The target is large ribosomal subunit protein bL21 from the FCB group, possibly just one domain of it.

Target sequence: MYAIVEIAGQQFKVEKDQNLFVHRLNAHNEGESLSFDKVLLVDNGGNVKVGTPTVEGAKVTATVLEHLKGDKVIVFKKKRRKGYQKQNGHRQQFTKIKIDGITA

Starting nanobody, numbered sequentially along the chain: QVQLQESGGGLVQAGGSLRLSCAASGRTDGMYMRGWFRKAPGKEREFVAAIFPNFGEIYYADSVKGRFAFSRDNAKNTVYLQMNSLKPEDTAVYYCVAQTFSYTSSGETTFTDYWGQGTQVTVSS

Co-folded model of the target and the binder:
Amino acid sequence: MYAIVEIAGQQFKVEKDQNLFVHRLNAHNEGESLSFDKVLLVDNGGNVKVGTPTVEGAKVTATVLEHLKGDKVIVFKKKRRKGYQKQNGHRQQFTKIKIDGITA
Amino acid sequence: QVQLQESGGGLVQAGGSLRLSCAASGRTDGMYMRGWFRKAPGKEREFVAAIFPNFGEIYYADSVKGRFAFSRDNAKNTVYLQMNSLKPEDTAVYYCVAQTFSYTSSGETTFTDYWGQGTQVTVSS
Repeated sequence: MYAIVEIAGQQFKVEKDQNLFVHRLNAHNEGESLSFDKVLLVDNGGNVKVGTPTVEGAKVTATVLEHLKGDKVIVFKKKRRKGYQKQNGHRQQFTKIKIDGITA
Repeated sequence: QVQLQESGGGLVQAGGSLRLSCAASGRTDGMYMRGWFRKAPGKEREFVAAIFPNFGEIYYADSVKGRFAFSRDNAKNTVYLQMNSLKPEDTAVYYCVAQTFSYTSSGETTFTDYWGQGTQVTVSS
């Protein structure tokens, strides 16, 4: 059983016990249980339900495992007297979650 | 914002074939799904076939697997449904659908679906 779900502006194909890296979920702490209701598709053993636009009553439950930063992107520097910035801070922030289940 | 134009419906004998087309125009930003649904008299609208382009897979309802083939022409922004081995129970109004997302001013994702006018498919025994 799997679902397509929107999390933090992106769509993911998910199934139970899967770990995902999504954009940082700033409002939620490590260990917190979450429920995502923007479910676009559910496939249960070949029985496909597609939302109009979301699948009514479907939810994906997950647990926040960890908040992370991605690797630093190295870019060429542009110096100015006052506004000098080392452009090494373009790190995407992620949250690792575990999919606990899909309710359809 | 999105306009869908369906064509290709009609009357066909059981075992026959039809090809439906659905051209999309207008603002297609954020489109994440193209698909087909159908509504038979006395029944709720049911899913037939769809693609989610970001995943590349085509999804079918069990009742049409092996008989219907979904395809698309990205240059024409058009999707097709090739319907083979038609049965009387395939009789319905067929709707194409496009689903889009956008962000509200508060940054939340809002989903919108757009539907064509429908095209009648009638399968006689």

All structures and binding effects here are computed predictions, presumably reasonable but not measured.

Problem: What happens with Gln99→Asn in the binder's CDR3?

Solution: Predicted affinity is much higher, and this variant becomes the working design. Like glutamine, asparagine hydrogen-bonds to the target's Gly51 backbone and rests against Pro53. Binder Tyr32 gains a hydrogen bond to that proline's backbone, so the shorter amide may let the surfaces fit together better.

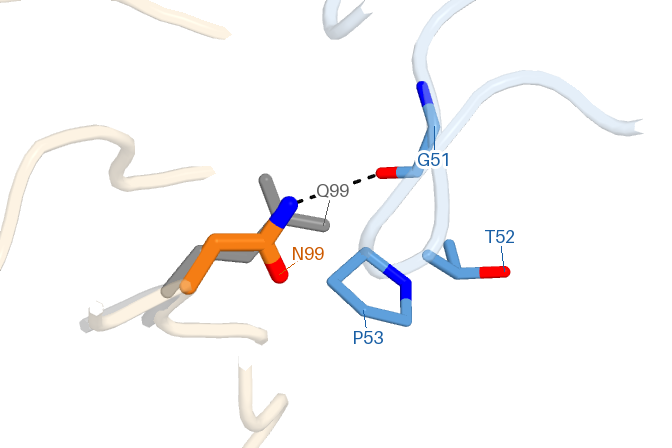
Gln99→Asn beside target Gly51, Thr52 and Pro53, with the old side chain gray, the new one orange and target residues blue. Each close-up shows one of several predicted models, with close polar atoms joined by dashes; the text counts only contacts that most of the models share.

Problem: How does the charge reversal Glu108→Lys in CDR3 fare?

Solution: Predicted binding is essentially unchanged, and the edit is dropped. Neither side chain makes lasting contact with the target, which probably explains why charge matters little here.

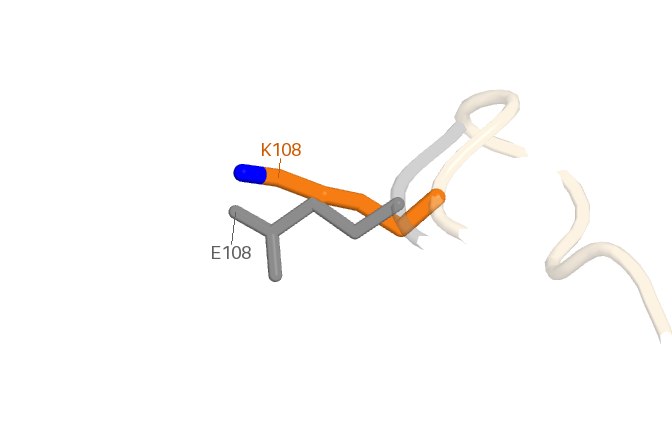
Glu108→Lys, with no target residue near enough to draw.

Problem: What does Tyr32→Glu do in CDR1?

Solution: It is predicted to diminish binding sharply, so tyrosine stays. Tyrosine lies against target Gln11 and Leu40 and bonds to the Pro53 backbone. Glutamate touches and hydrogen-bonds to Gln11 alone, apparently a poor trade for a ring covering hydrophobic leucine.

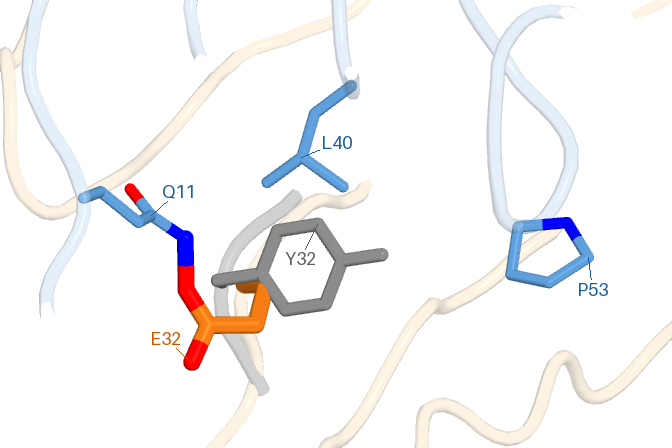
Tyr32→Glu with target Gln11, Leu40 and Pro53.

Problem: What follows from Phe52→Ile in CDR2?

Solution: The variant is far inferior by the score and is discarded. Phenylalanine spans a hydrophobic patch of target Ile4, Leu40, Leu41 and Val50, whereas isoleucine reaches only Leu41. Binder Tyr32 and Phe37 also lose contacts, suggesting that this patch needs the ring's breadth as well as its nonpolar character.

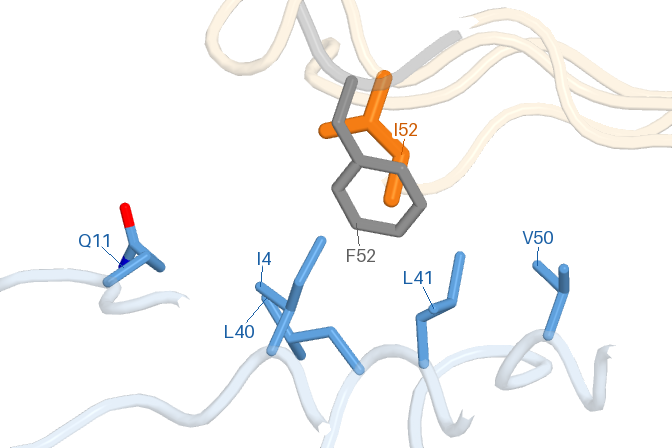
Phe52→Ile with target Ile4, Leu40, Leu41 and Val50.

Problem: How does Tyr32→His compare with the working design?

Solution: Predicted affinity is lower, so tyrosine remains. Histidine keeps target Leu40 but gives up Gln11 and the Pro53 hydrogen bond. Binder Asn54 gains a bond to Gln11, while Asn99 loses its bond to Gly51. The smaller ring seems only a partial substitute.

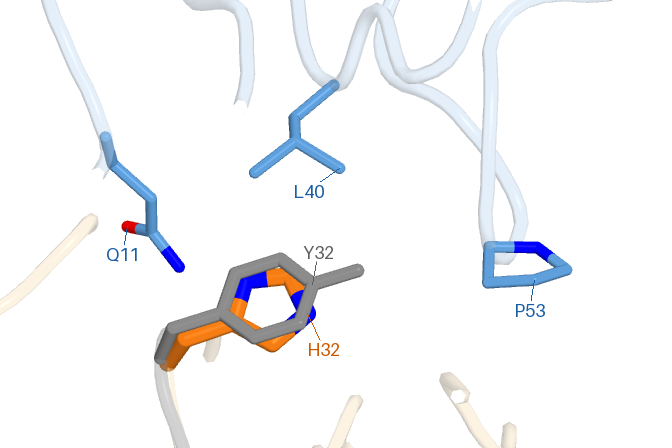
Tyr32→His with target Gln11, Leu40 and Pro53.

Problem: What is the effect of Tyr59→Arg in CDR2?

Solution: The edit is computed to be neutral and is not kept. Tyrosine's contacts with target Tyr2 and Leu41 give way to a salt bridge with Asp43 and contact with Val48. The two arrangements appear to be worth about the same.

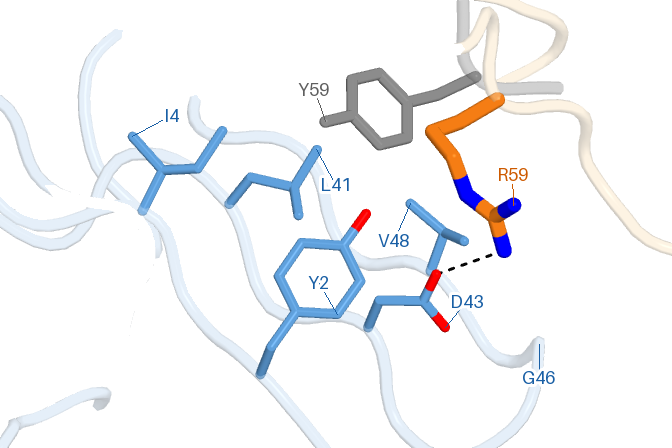
Tyr59→Arg with target Tyr2, Leu41, Asp43 and Val48.

Problem: What comes of Asp113→Ala in CDR3?

Solution: It is predicted to boost binding and joins the working design. Aspartate sits against target Thr52 and Pro53, while alanine here touches only Thr52, and binder Phe37 and Thr109 each lose an interaction. Added contact cannot explain the gain, which may come from removing a charge that has no partner at the interface.

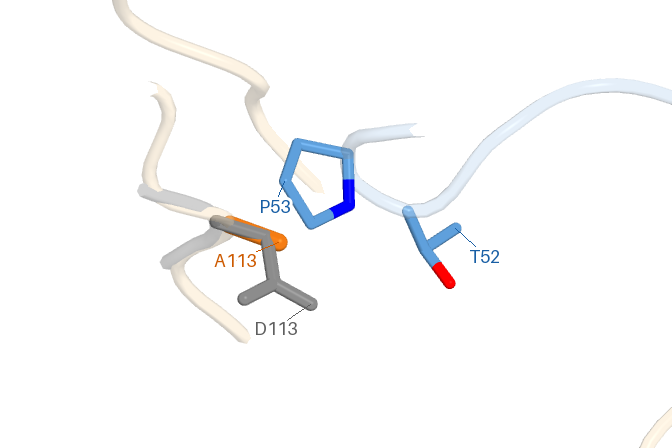
Asp113→Ala beside target Thr52 and Pro53.

Problem: What does Ala113→Ser do?

Solution: The variant is about as likely to bind, by the model, and alanine stays. Serine keeps the contact with target Thr52 and adds a hydrogen bond to its backbone. That bond may merely repay the cost of taking the hydroxyl out of water.

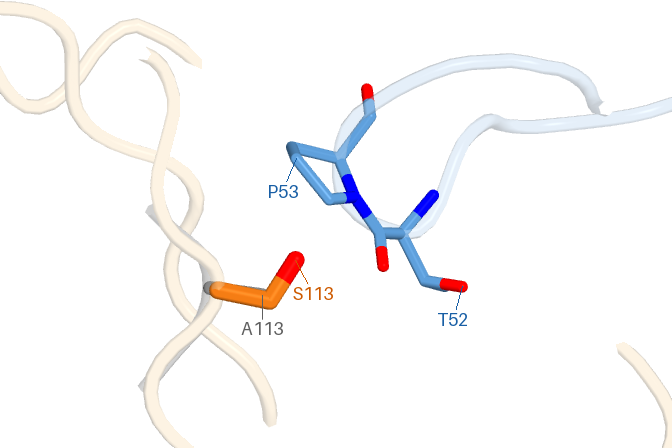
Ala113→Ser beside target Thr52 and Pro53.

Problem: How does Asn99→Leu fare?

Solution: It is computed to be strongly unfavorable, so asparagine is retained. Leucine touches target Thr52 and Pro53, but its side chain cannot hydrogen-bond to the Gly51 backbone, and binder Ala113 loses contact with Thr52. Both the missing bond and the extra bulk probably contribute.

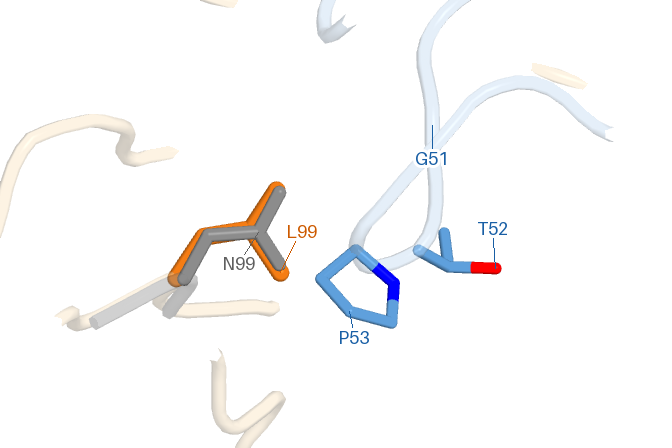
Asn99→Leu with target Gly51, Thr52 and Pro53.

Problem: What happens with Phe101→Met + Phe111→Leu, both in CDR3?

Solution: Predicted affinity is higher, and both edits enter the working design. Phe101 only grazes target Gln11, whereas flexible methionine settles against Glu6 and Gly9. Leu111 keeps phenylalanine's contacts with target Lys38 and Pro53 but gives up Glu6 and Leu40. Binder Thr109 regains a backbone hydrogen bond to Lys38, while Tyr32 loses its bond to Pro53. The loop may sit more comfortably, though neither edit can be credited alone.

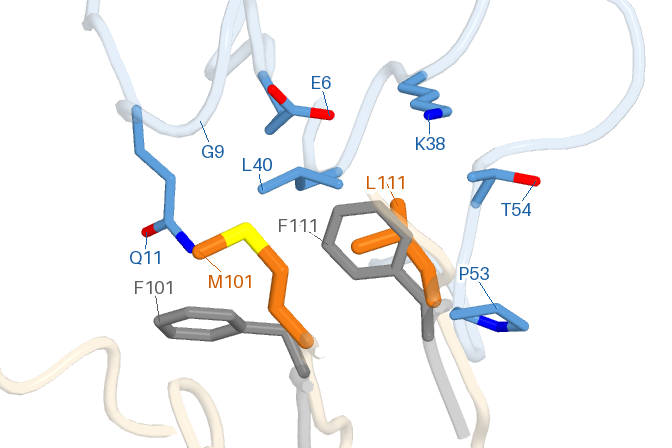
Phe101→Met + Phe111→Leu with target Glu6, Gly9, Gln11, Lys38, Leu40 and Pro53.

Problem: What results from Met33→Phe in CDR1 + Thr109→Glu in CDR3?

Solution: This variant is less likely to bind, by the model, and is set aside. Phe33 leans on target Val50, which methionine only brushes. Thr109 hydrogen-bonds to target Glu6 and Lys38, whereas glutamate forms a salt bridge with Lys38 but brings its negative charge close to Glu6. Repulsion is a plausible cause, although the two edits are not tested separately.

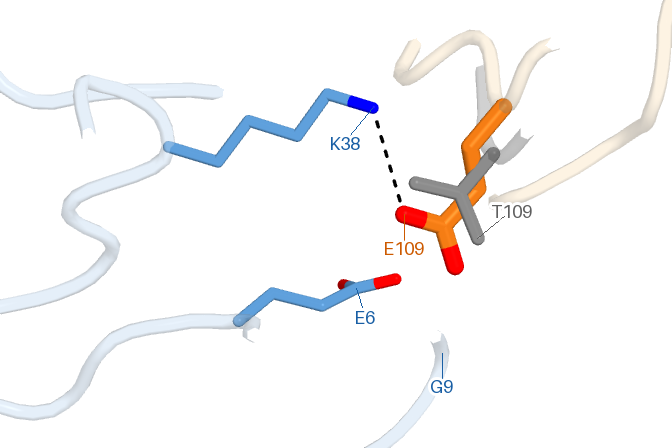
Thr109→Glu with target Glu6, Gly9 and Lys38.

Problem: How does Glu57→Gln in CDR2 + Thr112→Val in CDR3 compare?

Solution: The pair is level by the score, and neither edit is kept. Gln57 gives up the salt bridge to target Lys13, while binder Tyr59 gains a hydrogen bond to target Tyr2. Position 112 only skims target Pro53 either way. The salt bridge may be dispensable, or its loss may be offset.

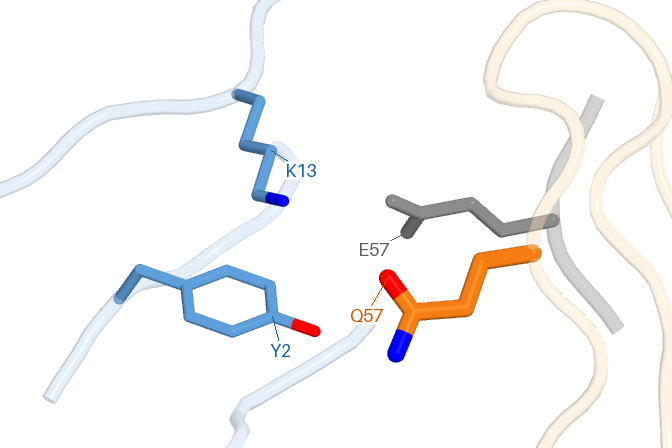
Glu57→Gln near target Tyr2 and Lys13.

Problem: What about Asn54→Thr in CDR2 + Thr112→Asp?

Solution: Predicted affinity hardly moves, and the working design stands. Before and after, position 54 is at the fringe of target Gln11 and position 112 at the fringe of Pro53, so probably little is at stake.

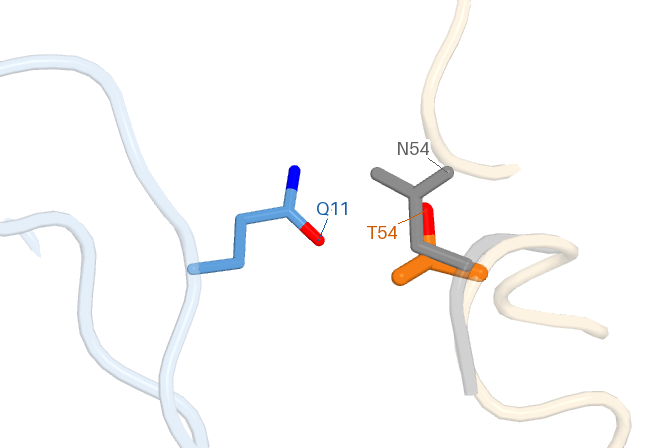
Asn54→Thr near target Gln11.

Problem: What does Phe52→Val + Phe55→Met do in CDR2?

Solution: The pair is predicted to diminish binding and is rejected. Valine leaves the hydrophobic patch that Phe52 covers and merely brushes target Gln11. Met55 keeps target Ile4 and Gln11 but loses Phe12 and Lys13, and binder Glu57's salt bridge disappears. Reduced coverage is the likely cause, consistent with Phe52→Ile, though the share due to position 55 is unknown.

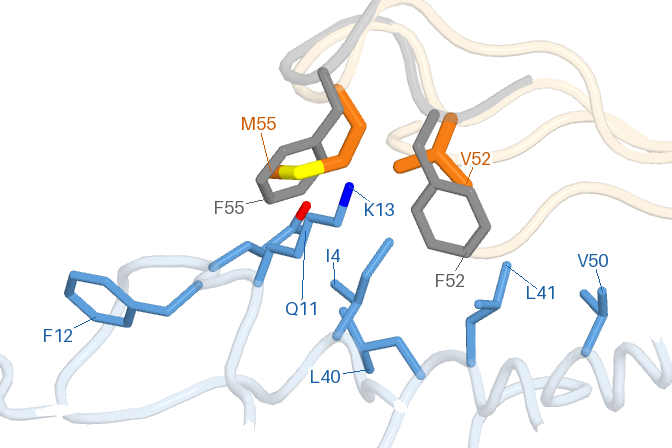
Phe52→Val + Phe55→Met with target Ile4, Gln11, Phe12, Lys13, Leu40, Leu41 and Val50.

Problem: What is the effect of Ala113→Leu?

Solution: The variant is inferior by the score, so alanine remains. In the current working design alanine already touches target Thr52 and Pro53. Leucine reaches nothing new, and binder framework residue Trp115 loses contact with Thr52. Together with the aspartate and serine results, this suggests a site suited to small, uncharged side chains.

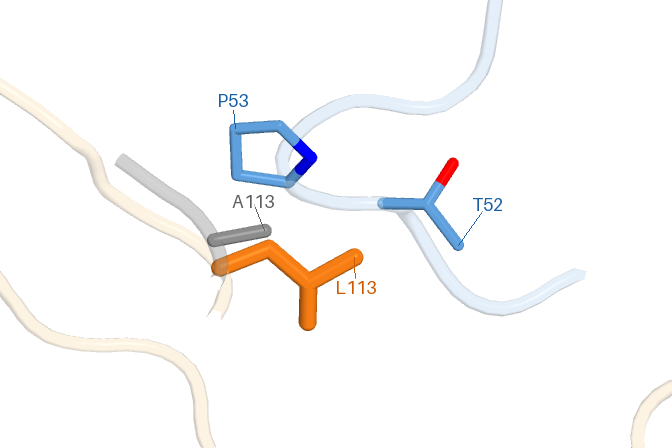
Ala113→Leu beside target Thr52 and Pro53.

Problem: How does Tyr103→Ile + Thr112→Lys fare in CDR3?

Solution: It is computed to make no real difference and is not adopted. Isoleucine loosens tyrosine's contact with target Gly9, and lysine, like threonine, hardly meets Pro53. Binder Met33 gains contact with target Val50, while Met101 loses Glu6 and Thr109 loses a bond to Lys38. These shifts are evidently minor or offsetting.

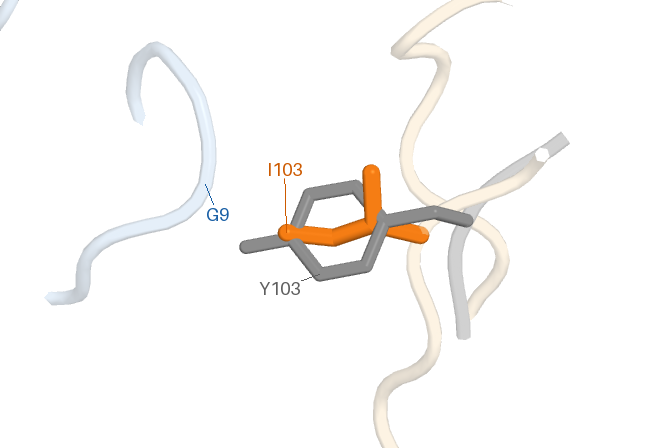
Tyr103→Ile near target Gly9.

Problem: What happens with Asn99→Tyr?

Solution: Predicted affinity is lower, and asparagine stays. Tyrosine still hydrogen-bonds to the target's Gly51 backbone and spreads over Gly51, Thr52 and Pro53. However, binder Ala113 loses Thr52 and Thr109 loses a bond to Lys38. The ring probably crowds the site, so the hydrogen bond alone seems insufficient.

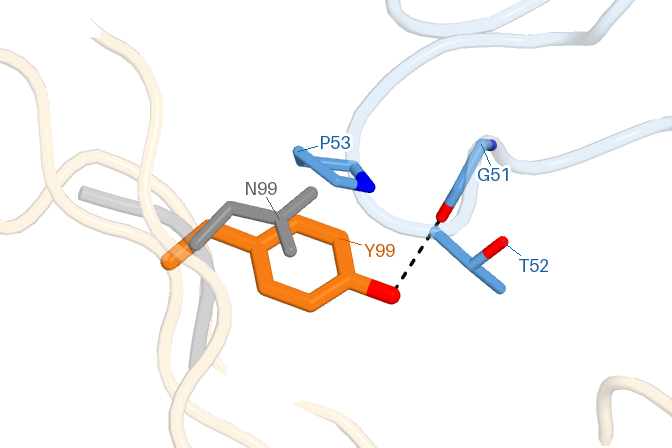
Asn99→Tyr with target Gly51, Thr52 and Pro53.

The best design carries Gln99→Asn + Phe101→Met + Phe111→Leu + Asp113→Ala. Its predicted affinity is much higher than the starting nanobody's, and its interface is modelled with confidence.

Final sequence: QVQLQESGGGLVQAGGSLRLSCAASGRTDGMYMRGWFRKAPGKEREFVAAIFPNFGEIYYADSVKGRFAFSRDNAKNTVYLQMNSLKPEDTAVYYCVANTMSYTSSGETTLTAYWGQGTQVTVSS

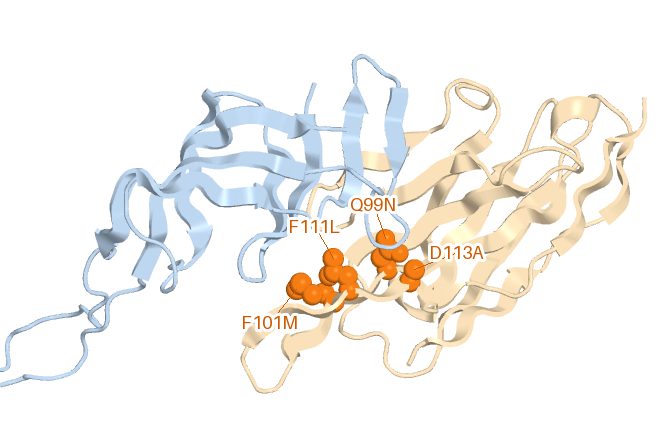
The final complex, with the target pale blue, the binder pale orange and the side chains that differ from the start as orange spheres.

Against this target, the predictions favor broad aromatic cover of the strand surface. Binder Phe52 spans target Ile4, Leu40, Leu41 and Val50, and Tyr32 covers Gln11 and Leu40. Binder Phe55, lying across Ile4 and Gln11 to Lys13, also looks worth keeping, though it is never edited alone.

At the target's Gly51–Pro53 loop, they favor compact side chains: asparagine at binder position 99 to bond with the backbone, and alanine or serine at 113. Around target Glu6, Gly9 and Lys38, they favor binder Met101 and Leu111 as a pair, with neutral Thr109 bonding to both charged residues. Binder positions 54, 57, 59, 103, 108 and 112 appear to tolerate the substitutions tried.

The changes to avoid, by the model, are smaller side chains at binder positions 32 and 52, bulk at 99 or 113, aspartate at 113, and probably a negative charge beside target Glu6.